The target is the FKBP-type PPIase domain of trigger factor from Rhodospirillum centenum.

Target sequence: GDIVVIDFDGSVDGEKRPGMKGEDHELELGSGSFIPGFEDQLVGAAKGEHRTVTVTFPENYHAAELSGKEAVFEVDVKDIRVPKAA

Starting minibinder sequence: SNYTPEEAAQEALSYLILRPGPPPEREQLKVLRRLEIVYENGSEELAKEVVKEALKAPPEYSKPVEEAMRESKDPKERLRLFIEKFRKFIENQ

Predicted complex (target, then binder):
């Protein structure tokens, strides 16, 4: 799928914690390389668009304190890169 | 653009925490560079926080952090050791 370049700033249960903010992340939509449900909410986004993305971490997440928790990310789409058709 | 050590720490940790596995290969070098900024320009307390949070990463990263912690008690040295182990991981892929 498309590669989006995003800035994001997230909170878990309304609270900031380390590792929830990033800039210029490259994310291939449909790759499964990010938290489940995150990529789906960026499908069809336009360059320059802002989206509020809400996800729930899986129950068996590697950062155990995040397991099952709801996170809300404010996401800015900086760029969209379309890979060559396969 | 220039990152403060605190911004570099947030950036590095976002790659380690928010992904179920290793970041894409091209972004692994960004993680490495952010960790280096924390080591070079950050406080001992920031280094300690980064190491503590990196323990929560997937095993590909948390195991090297555990090794670094066994090899030294100094927070800045632990971060340096983690950086070296992560660099070797990148080189061996």
């Amino acid at each position: 799928g498309d590669i989006v370049v995003i800035d994001f700033d997230g909170s878990v249960d309304g609270e900031k914690r380390p590792g929830m903010k990033g800039e210029d992340h490259e994310l291939e939509l449909g790759s499964g390389s990010f938290i489940p449900g995150f990529e789906d909410q960026l499908v069809g986004a336009a360059k320059g668009e802002h989206r509020t993305v809400t996800v729930t971490f899986p129950e068996n997440y590697h950062a155990a304190e995040l397991s099952g928790k709801e996170a809300v990310f404010e996401v800015d789409v900086k760029d969209i890169r379309v890979p060559k058709a396969a | 653009s220039n990152y403060t050590p605190e911004e570099a720490a947030q950036e590095a940790l976002s790659y380690l925490i928010l992904r179920p596995g290793p970041p894409p290969e091209r972004e692994q070098l960004k993680v490495l560079r952010r960790l280096e900024i924390v080591y070079e320009n950050g406080s001992e307390e920031l280094a300690k926080e980064v190491v503590k949070e990196a323990l929560k990463a997937p095993p590909e990263y948390s195991k090297p952090v555990e090794e670094a912690m066994r090899e030294s008690k100094d927070p800045k040295e632990r971060l340096r050791l983690f950086i070296e182990k992560f660099r070797k991981f990148i080189e061996n892929q």

Every structure and binding outcome here is a computed prediction, not a measurement.

## Round 1

Problem: What is the predicted binding consequence of R19Y?

Solution: Improvement. In the binder loop after helix 1, Arg19 touches target Ser33 and Phe34. Tyr19 keeps both neighbours, trades a hydrogen bond to Ser33 for one to target His25, and rests against that histidine. An aromatic ring probably suits this ring-lined patch. This variant becomes the template, the best design so far, on which further edits are made.

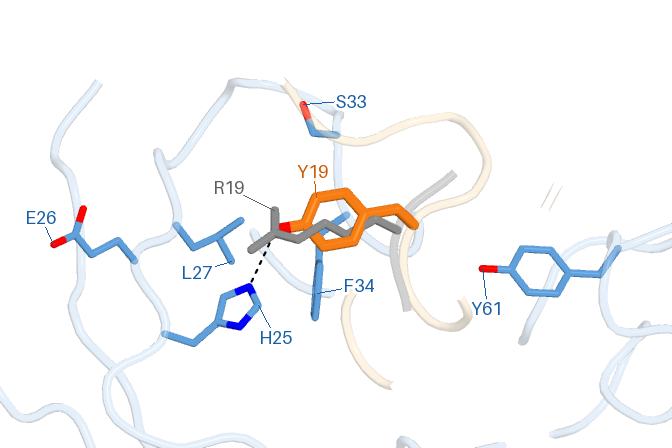
R19Y near target His25, Ser33 and Phe34, with the old side chain gray, the new one orange and target residues blue. Dashes in these pictures mark polar contacts in a single prediction; some don't hold up in repeat predictions, and the text doesn't count them.

## Round 2

Problem: Does I17V/L18K give better predicted affinity than the template has?

Solution: No, far poorer. On binder helix 1, Leu18 nestles among target Phe8, Met20, Phe34, Ile35, Phe57 and Phe73, while the binder's Ile17 backbone bonds to target Tyr61. The variant cannot be placed reliably. Burying a charged lysine in that greasy pocket is the likely fault, though neither edit is tested alone.

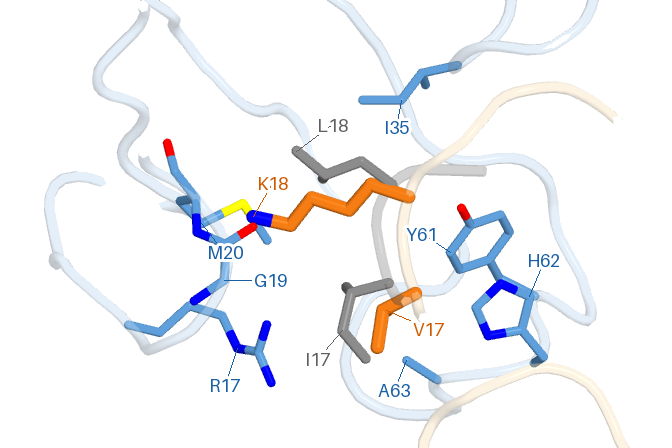
I17V/L18K laid onto the template's pose, near target Met20, Ile35 and Tyr61.

## Round 3

Problem: True or false: Q10E/P20E is predicted to cost the binder some binding.

Solution: False; it gains. On helix 1, Gln10 hydrogen-bonds to the target backbone at Gly19, whereas Glu10 also reaches Met20 and Lys21, perhaps because a carboxylate suits backbone NH groups. Binder Glu20 exchanges proline's contacts with target Phe34 and Tyr61 for a backbone bond to Ser33. Their contributions cannot be separated, and both enter the template.

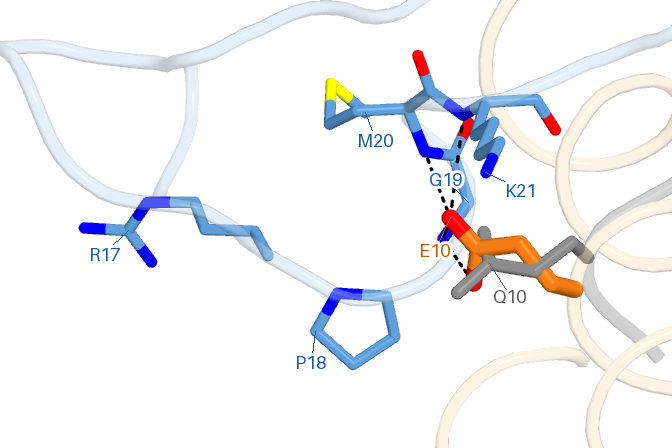
Q10E beside target Gly19, Met20 and Lys21.

## Round 4

Problem: What verdict describes the modelled effect of E11H/R26M on binding?

Solution: Decline. His11 on binder helix 1 lacks glutamate's hydrogen bonds to target His25 and the Glu23 backbone, bonding to the Lys21 backbone instead. On helix 2, neutral Met26 loses arginine's salt bridge to target Glu26. Either loss could matter.

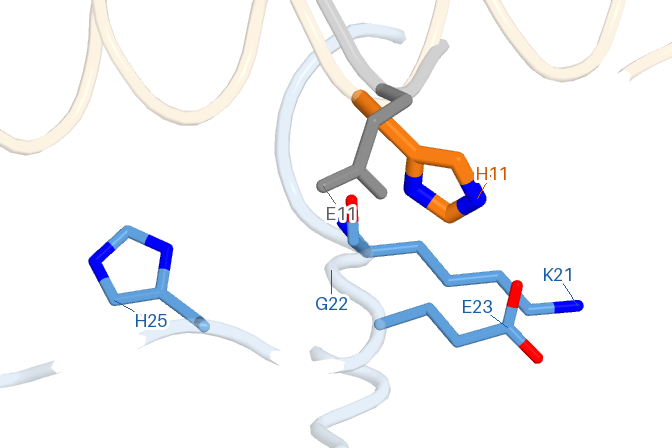
E11H beside target Lys21, Glu23 and His25.

## Round 5

Problem: Is L16F/E20P/L55A expected to bind more tightly than the template?

Solution: Yes, more tightly. Restored Pro20 lies against target Phe34, Tyr61 and His62, as proline often does with aromatic rings, and binder Gly21 takes over the backbone bond to target Ser33. Binder Phe16 makes a backbone hydrogen bond to target His62, which leucine only grazed. Position 55 on helix 3 makes no lasting contact either way. All three edits join the template, with no single one proven responsible.

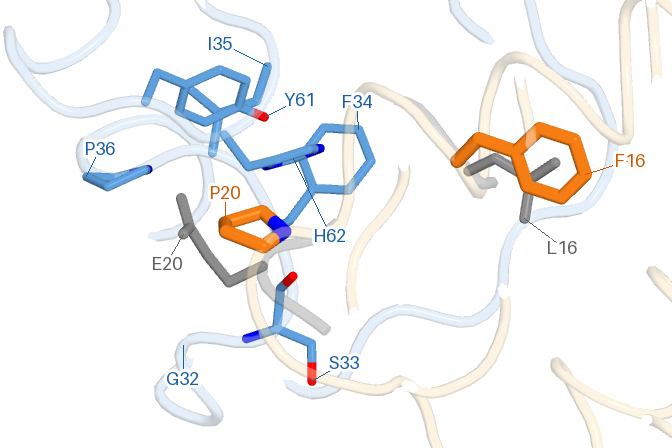
E20P and L16F near target Phe34, Tyr61 and His62.

## Round 6

Problem: True or false: E11Q/E27N/F86L would weaken computed binding.

Solution: True, it weakens. Binder Gln11 loses glutamate's hydrogen bond to target His25, and the binder loop loses backbone bonds to target Ser33. Gln11 and helix 2's Asn27 remove negative charges near target Glu23 and Glu26, without net benefit. Binder position 86 stays off the interface.

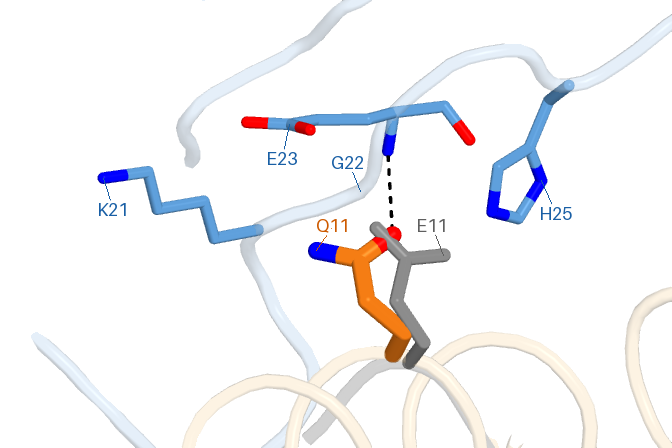
E11Q near target Gly22, Glu23 and His25.

## Round 7

Problem: What does E11Q/E27N alone do to predicted binding?

Solution: Decline. The setback therefore does not require F86L. Binder Asn27 keeps glutamate's bond to the target Glu26 backbone, but Gln11 merely leans on target Glu23, its hydrogen bonds gone. The loop's backbone bonds to target Ser33 again disappear.

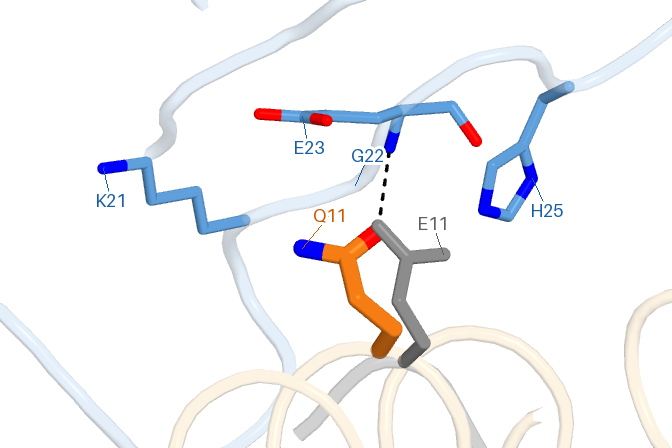
E11Q beside target Glu23 and His25.

## Round 8

Problem: Does E11Q/K30R/N41K beat the template's modelled affinity?

Solution: No, it falls far short. Binder Gln11 hardly reaches target Glu23. On helix 2, Arg30 retains lysine's salt bridge to target Glu26 but drops its hydrogen bond to the Asp24 backbone. Binder position 41 has no stable contact before or after, so suspicion falls on the other two edits.

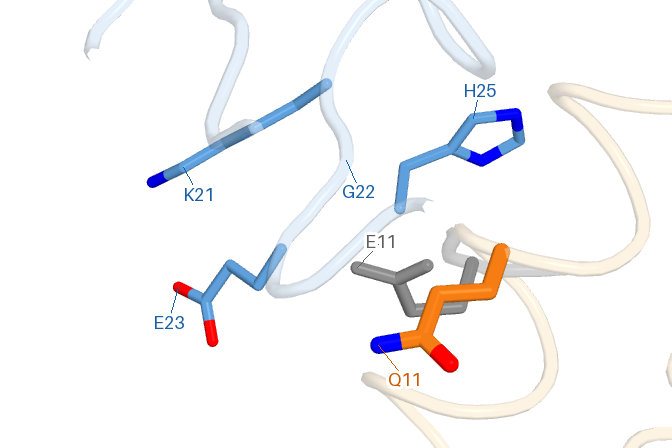
E11Q with target Lys21, Gly22, Glu23 and His25.

## Round 9

Problem: True or false: P20W/G21S/P58N would sacrifice some predicted binding.

Solution: True, some is lost. Binder Trp20 keeps target Tyr61 but leaves Phe34 and His62 for the target's Pro36 and Pro58. Binder Ser21 and Asn58 preserve their predecessors' contacts, while binder Pro22 loses its backbone bond to target Ser33. The compact proline-glycine pair may shape this loop better.

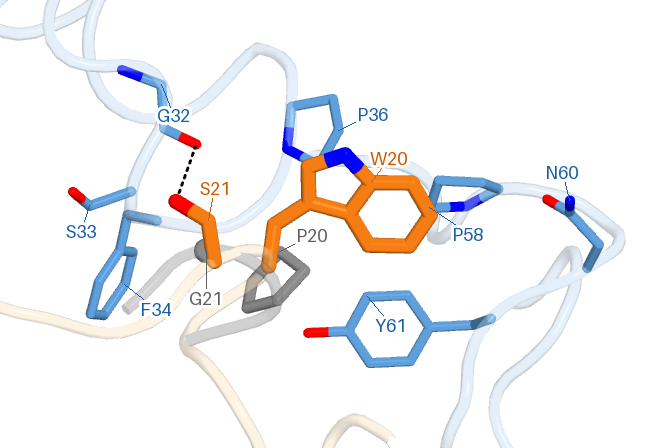
P20W and G21S near target Ser33, Pro36 and Tyr61.

## Round 10

Problem: Which word sums up the expected binding consequence of E10H/Y15F?

Solution: Decline, and a large one. Binder Glu10 touches target Pro18 and bonds to the Gly19 backbone; His10 only brushes Gly19. Binder Phe15 meets target His25 as tyrosine did, which points tentatively to position 10. Binder Glu11 also loses its bond to target His25.

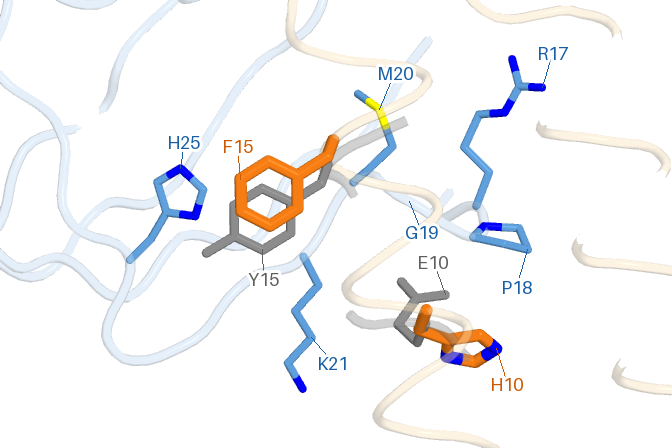
E10H/Y15F near target Pro18, Gly19 and His25.

## Round 11

Problem: Does P22K/K30R raise predicted affinity above the template's?

Solution: No, it drops sharply. Lys22 in the binder loop loses proline's backbone bond to target Ser33. Binder Arg30 keeps lysine's contacts here, yet Glu11 loses its bonds to target Glu23 and His25, suggesting a disturbance that spreads to helix 1.

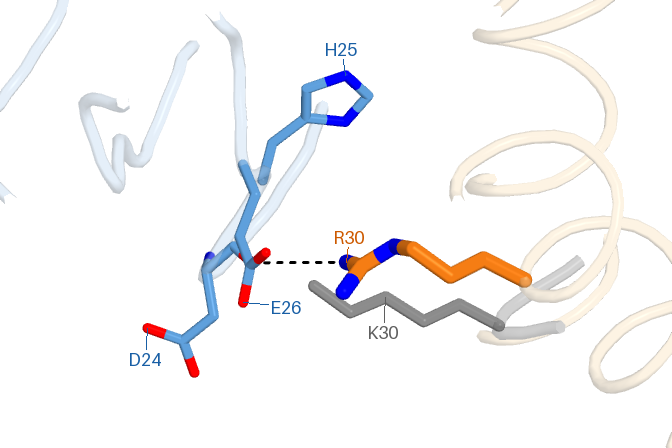
K30R beside target Asp24, His25 and Glu26.

## Round 12

Problem: True or false: E27N/P64L would cost some modelled binding.

Solution: True, it would. Binder Glu27 touches target Glu26 and bonds to its backbone despite their shared charge, whereas Asn27 disengages here. Binder Glu11 also loses its bond to target His25. Position 64 on helix 4 holds no regular contact, so any effect there is probably indirect.

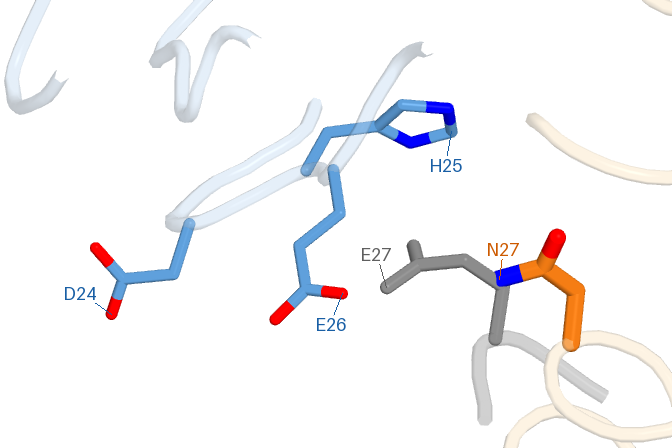
E27N near target Asp24, His25 and Glu26.

## Round 13

Problem: What change in binding is predicted for R34L?

Solution: None. Neither arginine nor leucine at this helix 2 position steadily engages the target. Elsewhere, binder Ser1 and Tyr3 gain bonds to target Glu23 while binder Lys30 releases target Asp24 and Glu26, possibly a roughly even trade. The template stays.

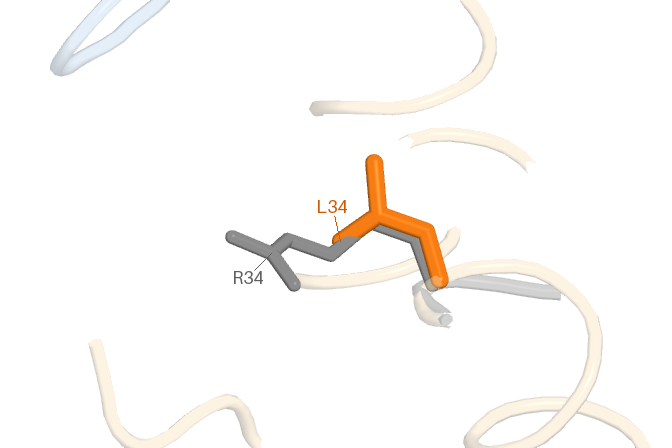
R34L, with no target residue close enough to draw.

## Round 14

Problem: Does E11Q/E27N/V31A have better computed affinity than the template?

Solution: No, about equal. Binder Gln11 touches target Gly22 without glutamate's hydrogen bonds, and Asn27 still bonds to the target Glu26 backbone. Comparison with round 7 suggests that V31A, on helix 2, offsets the pair's cost. Position 31 has no lasting target contact, so the mechanism is unclear, though binder Tyr3 newly meets target Glu23 and Asp24. The edits are not kept.

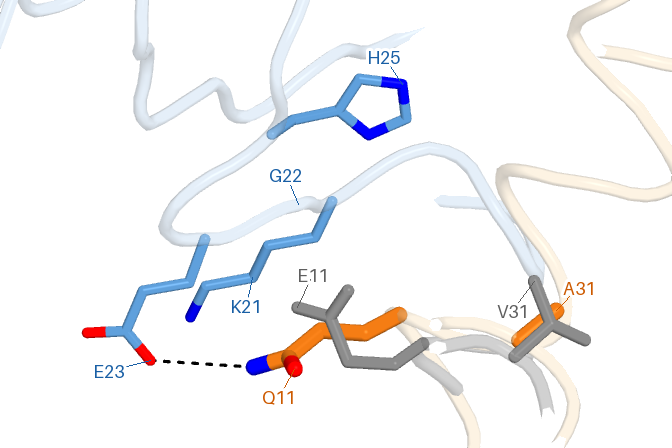
E11Q and V31A, with target Gly22, Glu23 and His25.

## Round 15

Problem: True or false: E10Y/P20Y/K30H is expected to reduce binding.

Solution: True, and greatly. Binder Tyr20 spreads across target Ser33 to Pro36 and Tyr61, more broadly than proline. However, Tyr10 loses glutamate's bond to target Gly19, and His30 loses lysine's bond to target Asp24 and salt bridge to Glu26. The added packing apparently cannot replace those polar links.

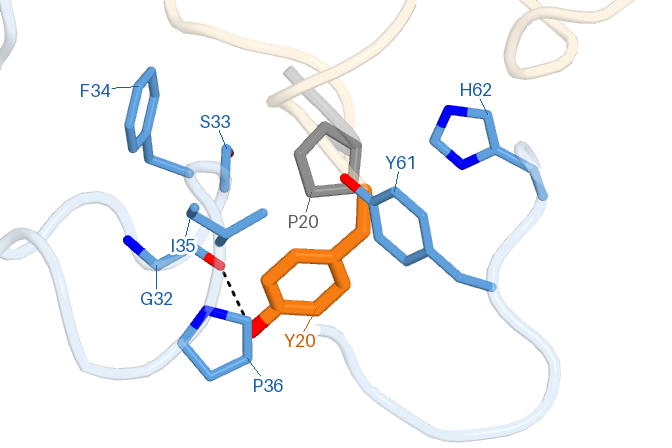
P20Y against target Ser33, Phe34, Pro36 and Tyr61.

## Round 16

Problem: What verdict describes the predicted binding effect of K30R alone?

Solution: Decline, a steep one. Binder Arg30 only skims target Asp24 and Glu26, both of which lysine holds, and binder Glu11 loses its bond to the target Glu23 backbone. Charge is unchanged, so arginine's bulkier tip may disturb the fit. That could also explain rounds 8 and 11, even though local contacts survive there.

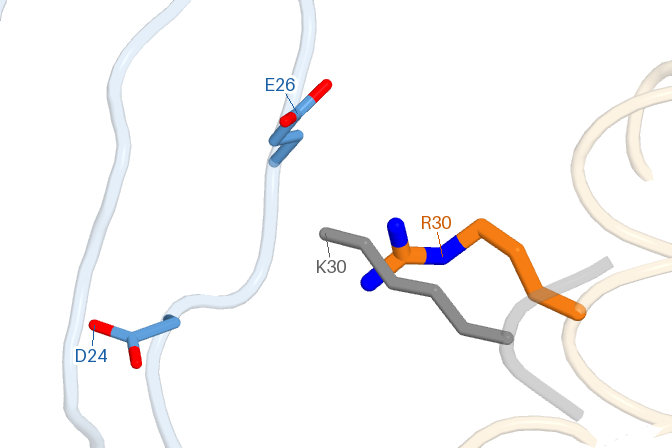
K30R near target Asp24 and Glu26.

## The resulting design

The best design is the round 5 template, predicted to bind far better than the start. It carries Q10E/L16F/R19Y/L55A, with position 20 back at proline.

Final sequence: SNYTPEEAAEEALSYFILYPGPPPEREQLKVLRRLEIVYENGSEELAKEVVKEAAKAPPEYSKPVEEAMRESKDPKERLRLFIEKFRKFIENQ

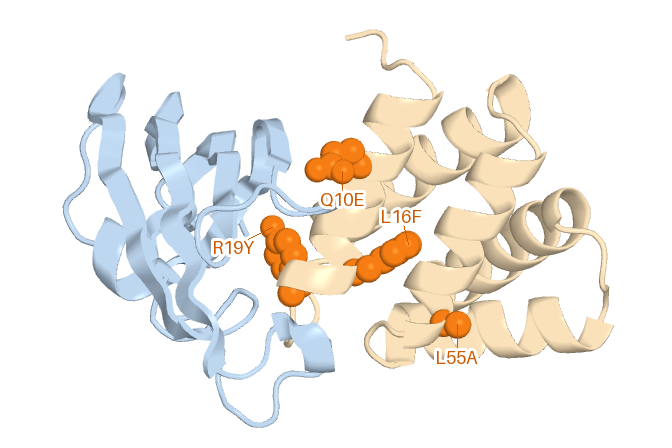
The final complex, with the target pale blue, the binder pale orange and side chains that differ from the start as orange spheres.

## What this target wants

The predictions favor a hydrophobic centre: binder Leu18 in the target's phenylalanine-rich pocket, aromatic Tyr19 against target His25 and Phe34, and a compact Pro20-Gly21-Pro22 loop whose backbone meets target Ser33.

Around it, they favor precisely placed polar groups: binder Glu10, Glu11 and Glu27 bonding to the target backbone, and Arg26 and Lys30 pairing with target Glu26. Of all these preferences, only Tyr19 and Lys30 rest on single edits.

They argue against arginine at binder position 30 and, less directly, against charge at 18 or rings at 10. They also discourage neutralizing binder Glu11 and Glu27 merely because target acids lie nearby.